The target is bacterial 3-(3-hydroxyphenyl)propionate hydroxylase.

Target sequence: MRFKPMPQYYGGALVREGEAKHSPVGKMFIQPKVTLENGDVTLLDNAIGANFAVIGWGCNPLWGMSDEQIQQWRALGTRFIQVVPEVQIHTAQDNHDGVLRVGDTQGRLRSWFAQHNASLVVMRPDRFVAATAIPQTLGKTLNKLASVMTLTRPDADVSVEKVA

Starting minibinder sequence: NEELLRYFFRFYRALREFRLSDDPDDRRYYLRRALRAFREGRRYLRRHGARLMVKIMELFFRELLRAA

Backbone model:
Amino acid sequence: MRFKPMPQYYGGALVREGEAKHSPVGKMFIQPKVTLENGDVTLLDNAIGANFAVIGWGCNPLWGMSDEQIQQWRALGTRFIQVVPEVQIHTAQDNHDGVLRVGDTQGRLRSWFAQHNASLVVMRPDRFVAATAIPQTLGKTLNKLASVMTLTRPDADVSVEKVA
Amino acid sequence: NEELLRYFFRFYRALREFRLSDDPDDRRYYLRRALRAFREGRRYLRRHGARLMVKIMELFFRELLRAA
């Protein structure tokens, strides 16, 4: 859906739904410490690198994606992260093929997701939040983000010559 | 393909450092690196038919120019 879009927002890889004042979308994500499965503690950014990321609090982000979406987003080098409470890093059962499990060392991720009423965040390679979601809505959100990234016309947005 | 992703990520690595830098000299340094990585990466990706990657890089590049 397209309505009077945010005029100051040209060609951005963001999915905004609702009021921007309280939304984390378009803002830089937090830089918490996380605990890796081997016990090492590092900044989250070191675990993600300069990639797109889909990060789930407690949930496996792949469960909200179709097989086609998984293939498409993996082709872009997307990192998939499951954040759990630190004591649960070694919970036995989980199939984490292609998903990095990390522990919430400082509790900051739990607080962030609670504050924003979300269980999933889609992060851009430049550390800005592209979208938030829950497992039920992640698929639609990723489709919207992909559409914005491929259908947005930067030339049209900055074609001052044609408008002027 | 590992080579396509290497070029794709080189641009975003420089872009991320620019976004994270507060020091004007560091910002200028990473902006220059991002511009160089964009030109080289776009050329390589175009030559190899990676059209989606090119479109995404161009979107982020235009955002970078507006922020710089």
């Amino acid at each position: 859906m397209r309505f009077k879009p945010m005029p100051q927002y040209y060609g951005g890889a963001l999915v905004r739904e609702g009021e921007a004042k309280h939304s984390p979308v378009g803002k830089m994500f937090i830089q918490p410490k996380v605990t890796l499965e081997n016990g090492d503690v590092t900044l989250l950014d070191n675990a993600i690198g300069a990639n797109f990321a889909v990060i789930g609090w407690g949930c496996n982000p792949l469960w909200g994606m179709s097989d086609e979406q998984i293939q498409q987003w993996r082709a872009l080098g997307t990192r998939f992260i499951q954040v759990v409470p630190e004591v649960q890093i070694h919970t036995a059962q989980d199939n984490h093929d292609g998903v990095l499990r990390v522990g919430d060392t400082q509790g900051r991720l739990r607080s962030w997701f609670a504050q924003h009423n979300a269980s999933l965040v889609v992060m851009r390679p430049d550390r800005f939040v592209a979208a938030t979601a829950i497992p039920q809505t992640l698929g639609k959100t990723l489709n919207k983000l992909a559409s914005v990234m491929t259908l947005t016309r930067p030339d049209a947005d900055v074609s001052v010559e044609k408008v002027a | 393909n590992e080579e396509l992703l290497r070029y794709f990520f080189r641009f975003y690595r420089a872009l991320r450092e620019f976004r994270l830098s507060d020091d004007p000299d560091d910002r200028r340094y990473y902006l220059r690196r991002a511009l160089r990585a964009f030109r080289e990466g776009r050329r390589y990706l175009r030559r190899h038919g990676a059209r989606l990657m090119v479109k995404i890089m161009e979107l982020f590049f235009r955002e970078l120019l507006r922020a710089a």

All structures and changes in binding described here are computed predictions, unconfirmed by measurement.

The first mutant combines Arg13Ile with Arg66Met, and predicted binding gets far worse. In the starting binder, Arg13 on helix 1 only grazes target Ala50, and Arg66 on helix 3 has no stable partner. The mutant cannot be placed reliably on the target, a loss these sparse contacts do not explain. The start remains the baseline.

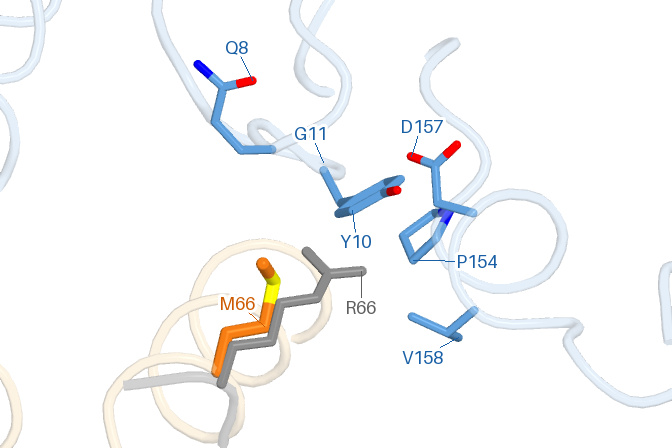
Arg66Met near target Tyr10 and Asp157, with the old side chain gray, the new one orange and target residues blue. Each close-up shows one of several predicted models, with close polar atoms joined by dashes; the text follows the consensus of the predictions, so the two can differ.

The Arg19Tyr mutant looks, in the model, like neither a better nor a worse binder than the baseline. On helix 1, Arg19 forms a salt bridge with target Asp126 but lies near the like-charged Arg124. Tyrosine gives up both, stays against target Phe128 and hydrogen-bonds to target Tyr9. These changes may cancel, and the replacement is set aside.

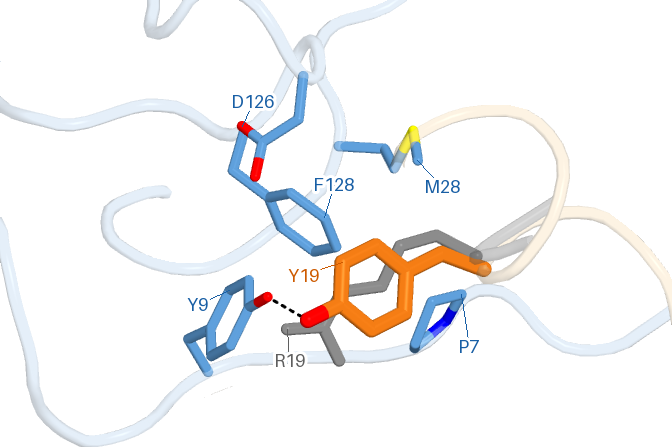
Arg19Tyr beside target Tyr9, Asp126 and Phe128.

Predicted affinity for the Tyr12Phe mutant goes up sharply. Either ring on helix 1 rests against target Pro125, and binder Phe60 gains a contact with target Asp126. Since only a hydroxyl is removed, the likely explanation is that this site disfavors burying a polar group without a partner. This mutant becomes the baseline.

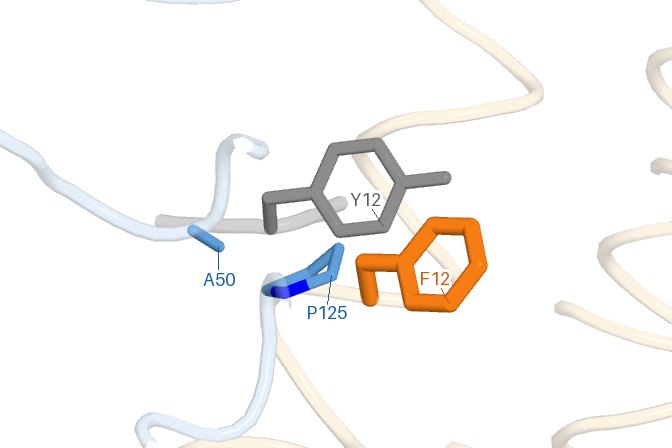
Tyr12Phe beside target Ala50 and Pro125.

When it comes to Ile56Asn, computed binding gets far worse. Ile56 on helix 3 sits among target Phe52, Leu76 and Met149, whereas the mutant finds no dependable binding position. A polar amide probably suits this hydrophobic patch poorly, and isoleucine is retained.

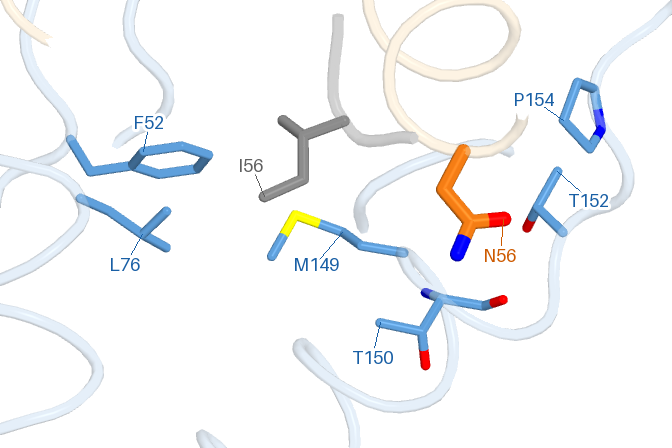
Ile56Asn among target Phe52, Leu76 and Met149.

The Phe60Tyr mutant is modelled as a far worse binder than the baseline. Phe60 on helix 3 touches target Ala13, Phe52, Arg124, Pro125 and Asp126. Tyrosine hydrogen-bonds to Arg124 but loses the contacts with Phe52, Pro125 and Asp126, suggesting that accommodating the hydroxyl disturbs a snug fit. Phenylalanine stays.

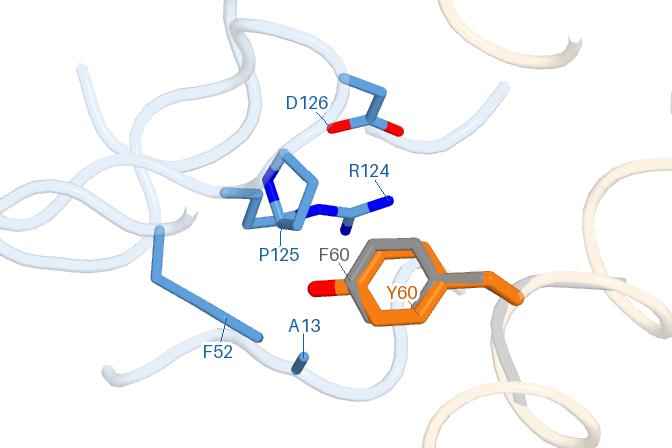
Phe60Tyr among target Ala13, Phe52, Arg124 and Pro125.

Predicted affinity for the Leu59Arg mutant stays about the same. Leu59 on helix 3 lies against target Gly12, Ala13 and Met149. Arginine loses Ala13, keeps the other two and hydrogen-bonds to the Gly12 backbone as the binder shifts. Its long aliphatic stem may stand in for leucine. The baseline is unchanged.

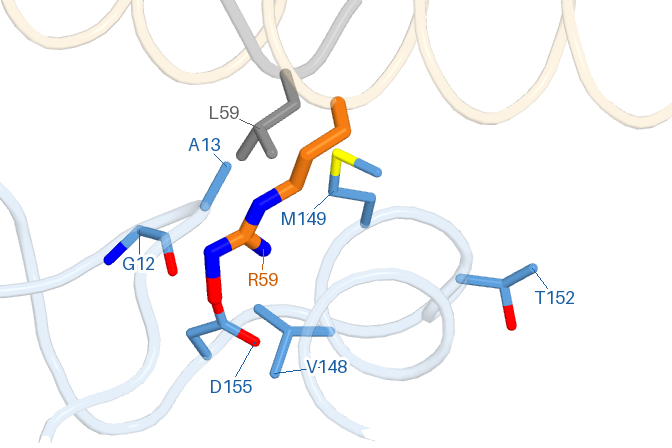
Leu59Arg near target Gly12, Ala13 and Met149.

With Glu58Leu and Glu63Asp together on helix 3, binding is expected to get far worse. In the baseline, Glu58 touches target Pro154, and Glu63 forms a salt bridge with target Arg124. The mutant yields no trustworthy complex. The shorter aspartate may fail to reach Arg124, but the two effects cannot be separated, and neither replacement is kept.

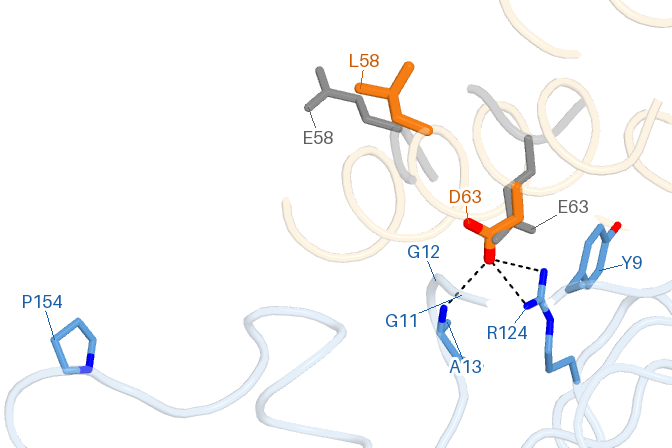
Glu58Leu and Glu63Asp near target Ala13, Arg124 and Pro154.

The mutant pairing Arg19Tyr with Leu59Ser looks, by prediction, like a better binder than the baseline. Tyr19 lies against target Asp126 and Phe128, giving up arginine's salt bridge to Asp126 and hydrogen bond to target Tyr9. The small Ser59 retains only target Met149. Elsewhere, binder Phe8, Arg16 and Glu58 gain contacts with target Phe52, Asp126 and Val158, respectively, so the helices may settle more favorably. Arg19Tyr alone is neutral on the earlier baseline, but Leu59Ser is untested alone, so the gain belongs to the pair. Both are carried forward.

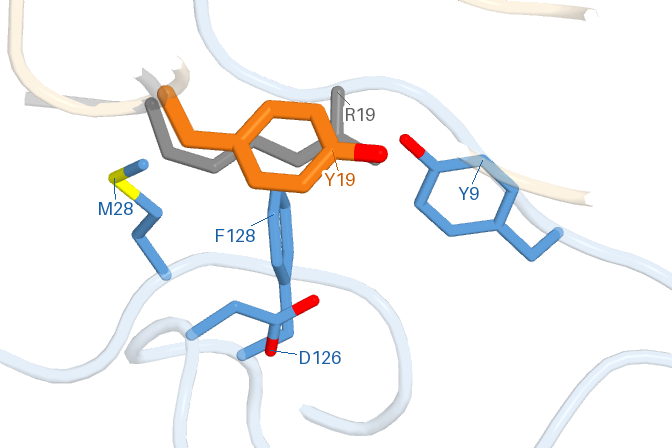
Arg19Tyr among target Tyr9, Met28, Asp126 and Phe128.

Predicted affinity for the Phe12Tyr mutant goes down. The ring still meets target Pro125, while binder Glu58 loses target Val158. This reversal supports the inference that a hydroxyl is unwelcome here, and Phe12 stays.

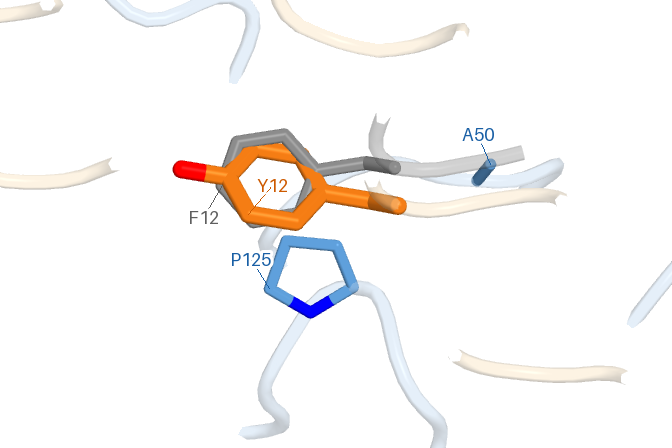
Phe12Tyr beside target Ala50 and Pro125.

As for Met53Tyr, modelled binding stays roughly where it was. Met53 on helix 3 only brushes target Ala75 and Leu76. Tyrosine rests on Leu76 and hydrogen-bonds to the Ala75 backbone, but binder Phe38 and Glu58 lose target Val160 and Val158, perhaps offsetting the gain. The replacement is not adopted.

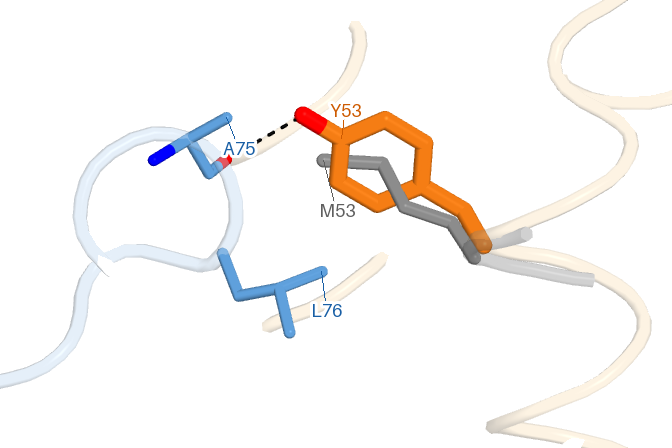
Met53Tyr beside target Ala75 and Leu76.

The mutant carrying Tyr19Trp and Leu20Trp is computed to be a far worse binder than the baseline. At the end of helix 1, Trp19 keeps target Asp126 and Phe128 and adds Pro7, Met28 and a hydrogen bond to Tyr9. Trp20 adds target Gln31 to leucine's partners, Met28 and Arg127. However, binder Arg16, Phe60 and Leu65 lose contact with target Asp126, Met149 and Val163. The two bulky rings together may unseat the rest of the interface, and neither is kept.

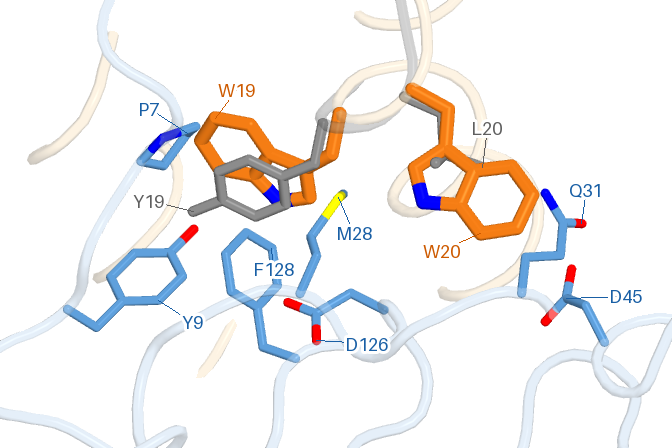
Tyr19Trp and Leu20Trp near target Tyr9, Met28, Gln31 and Phe128.

Predicted affinity for the mutant with Leu15Pro and Arg42Met goes down steeply. Binder Leu15 rests on target Asp126, and Arg42 on helix 2 skims target Val158, but neither new residue holds a contact. Proline lacks a backbone amide hydrogen and could distort helix 1, although its effect is not isolated. The baseline stands.

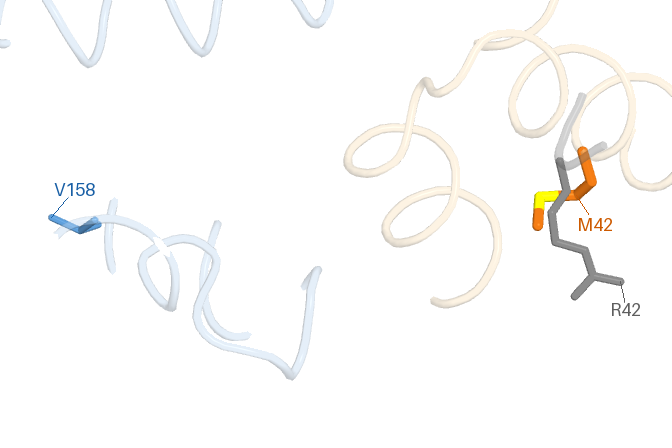
Arg42Met near target Val158.

When it comes to Arg27Met with Phe60Asp, predicted binding gets far worse. Arg27 on helix 2 has no lasting target contact, whereas Phe60 fills the site lined by target Phe52, Pro125 and Met149. No reliable complex emerges. A carboxylate in this largely nonpolar site, beside target Asp126, is the likelier cause, though untested alone. Both replacements are dropped.

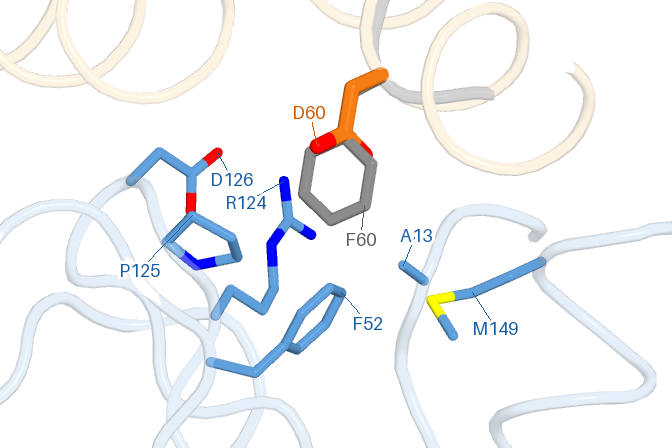
Phe60Asp among target Phe52, Pro125, Asp126 and Met149.

The Phe9Arg mutant looks like a better binder than the baseline in the prediction. Phe9 on helix 1 touches target Ala50 and Asn51. Arginine keeps Asn51 and hydrogen-bonds to it, while binder Met53 settles against target Leu76. A hydrogen-bond donor seems to suit this polar loop residue, despite the nearby positive charge of target Arg79. Arg9 joins the baseline.

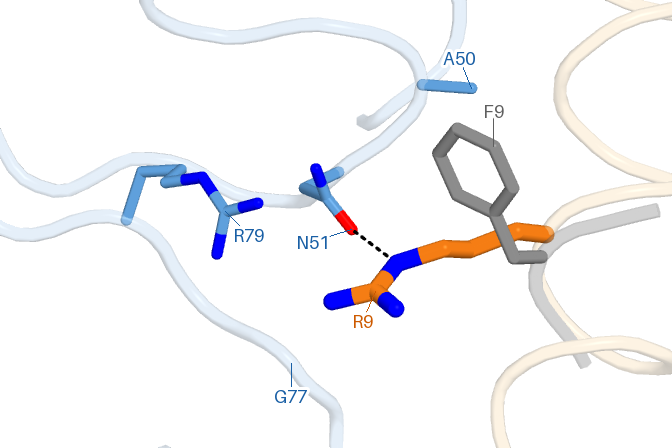
Phe9Arg near target Ala50, Asn51 and Arg79.

Predicted affinity for Met53Tyr on this baseline stays about the same. Tyrosine again hydrogen-bonds to the backbone of target Ala75 and touches Leu76, which methionine already reaches. The bond may merely replace one made with water, and methionine remains.

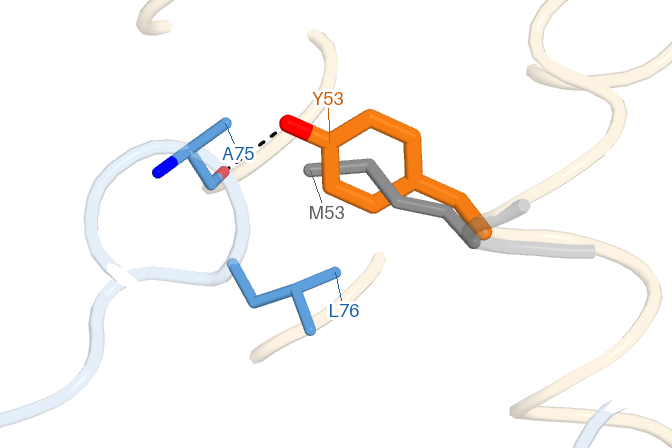
Met53Tyr next to target Ala75 and Leu76.

With Asp22His and Arg66Met, computed binding stays about where it was. The binder loop loses the salt bridge from Asp22 to target Lys4, while Met66 preserves arginine's contact with target Tyr10 and adds a backbone hydrogen bond to it. The effects may be small or may offset each other. Neither replacement is carried forward.

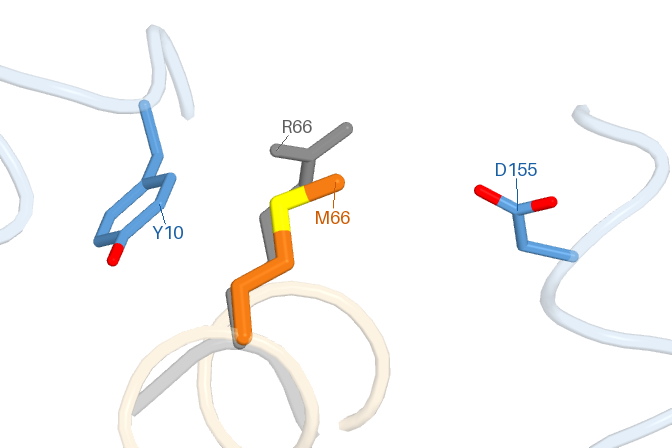
Arg66Met near target Tyr10 and Asp155.

The Lys55His mutant is modelled as neither a better nor a worse binder than the baseline. Both side chains reach from helix 3 to target Thr150, suggesting that this contact does not need a full positive charge. Lysine is kept.

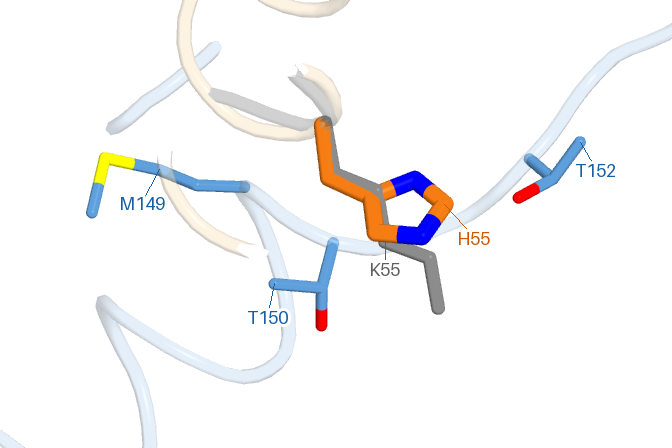
Lys55His near target Met149, Thr150 and Thr152.

Predicted affinity for the Phe61Arg mutant is essentially unchanged. Phe61 on helix 3 touches target Val160, whereas arginine finds no steady partner, and binder Phe38 and Leu65 also lose target Val160 and Val163. This end of the target appears to contribute little, and the baseline is retained.

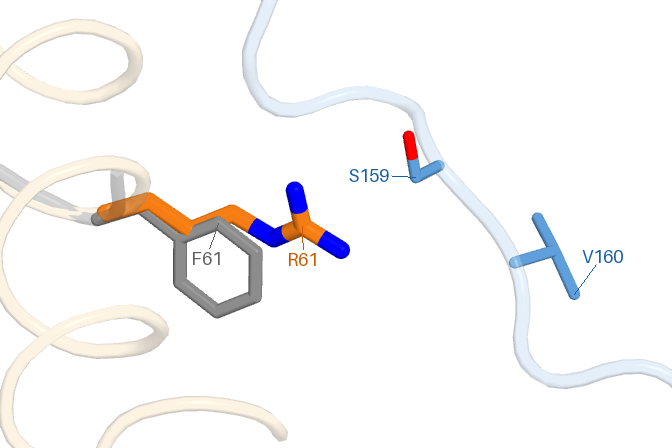
Phe61Arg near target Ser159 and Val160.

The best design overall carries Phe9Arg, Tyr12Phe, Arg19Tyr and Leu59Ser. It has a confidently modelled interface and is predicted to bind far better than the start.

Final sequence: NEELLRYFRRFFRALREFYLSDDPDDRRYYLRRALRAFREGRRYLRRHGARLMVKIMESFFRELLRAA

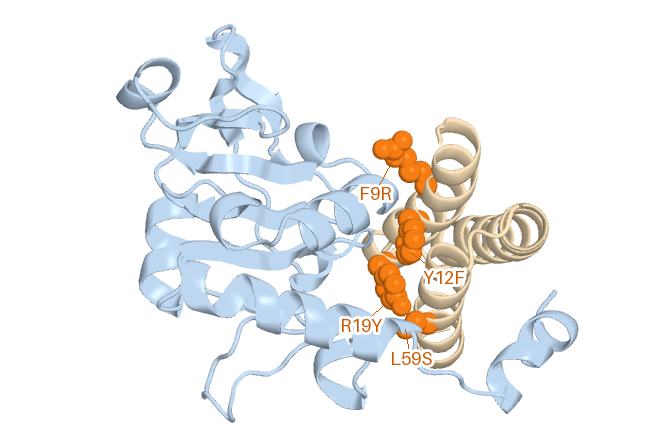
The final complex, with the target pale blue, the binder pale orange and side chains that differ from the start as orange spheres.

Against this target, the predictions favor a nonpolar center made of binder Phe12 on target Pro125, Ile56 among target Phe52, Leu76 and Met149, and Phe60 against target Phe52 and Pro125. Around it they favor a hydrogen-bond donor such as Arg9 facing target Asn51, and Tyr19 on target Phe128 in combination with a small Ser59. The best design also keeps salt bridges from binder Glu63 to target Arg124 and from binder Arg16 to target Asp45, though neither is tested in isolation. Binder positions 53, 55 and 61 tolerate the replacements tried without predicted benefit.

The predictions disfavor a hydroxyl on the binder's ring at 12 or 60 and a polar amide at 56. On the weaker evidence of paired replacements, they also disfavor aspartate at 60 or 63, proline within helix 1, isoleucine at 13, and adjacent tryptophans at 19 and 20. An added hydrogen bond or contact is not expected to help if it costs packing at the center.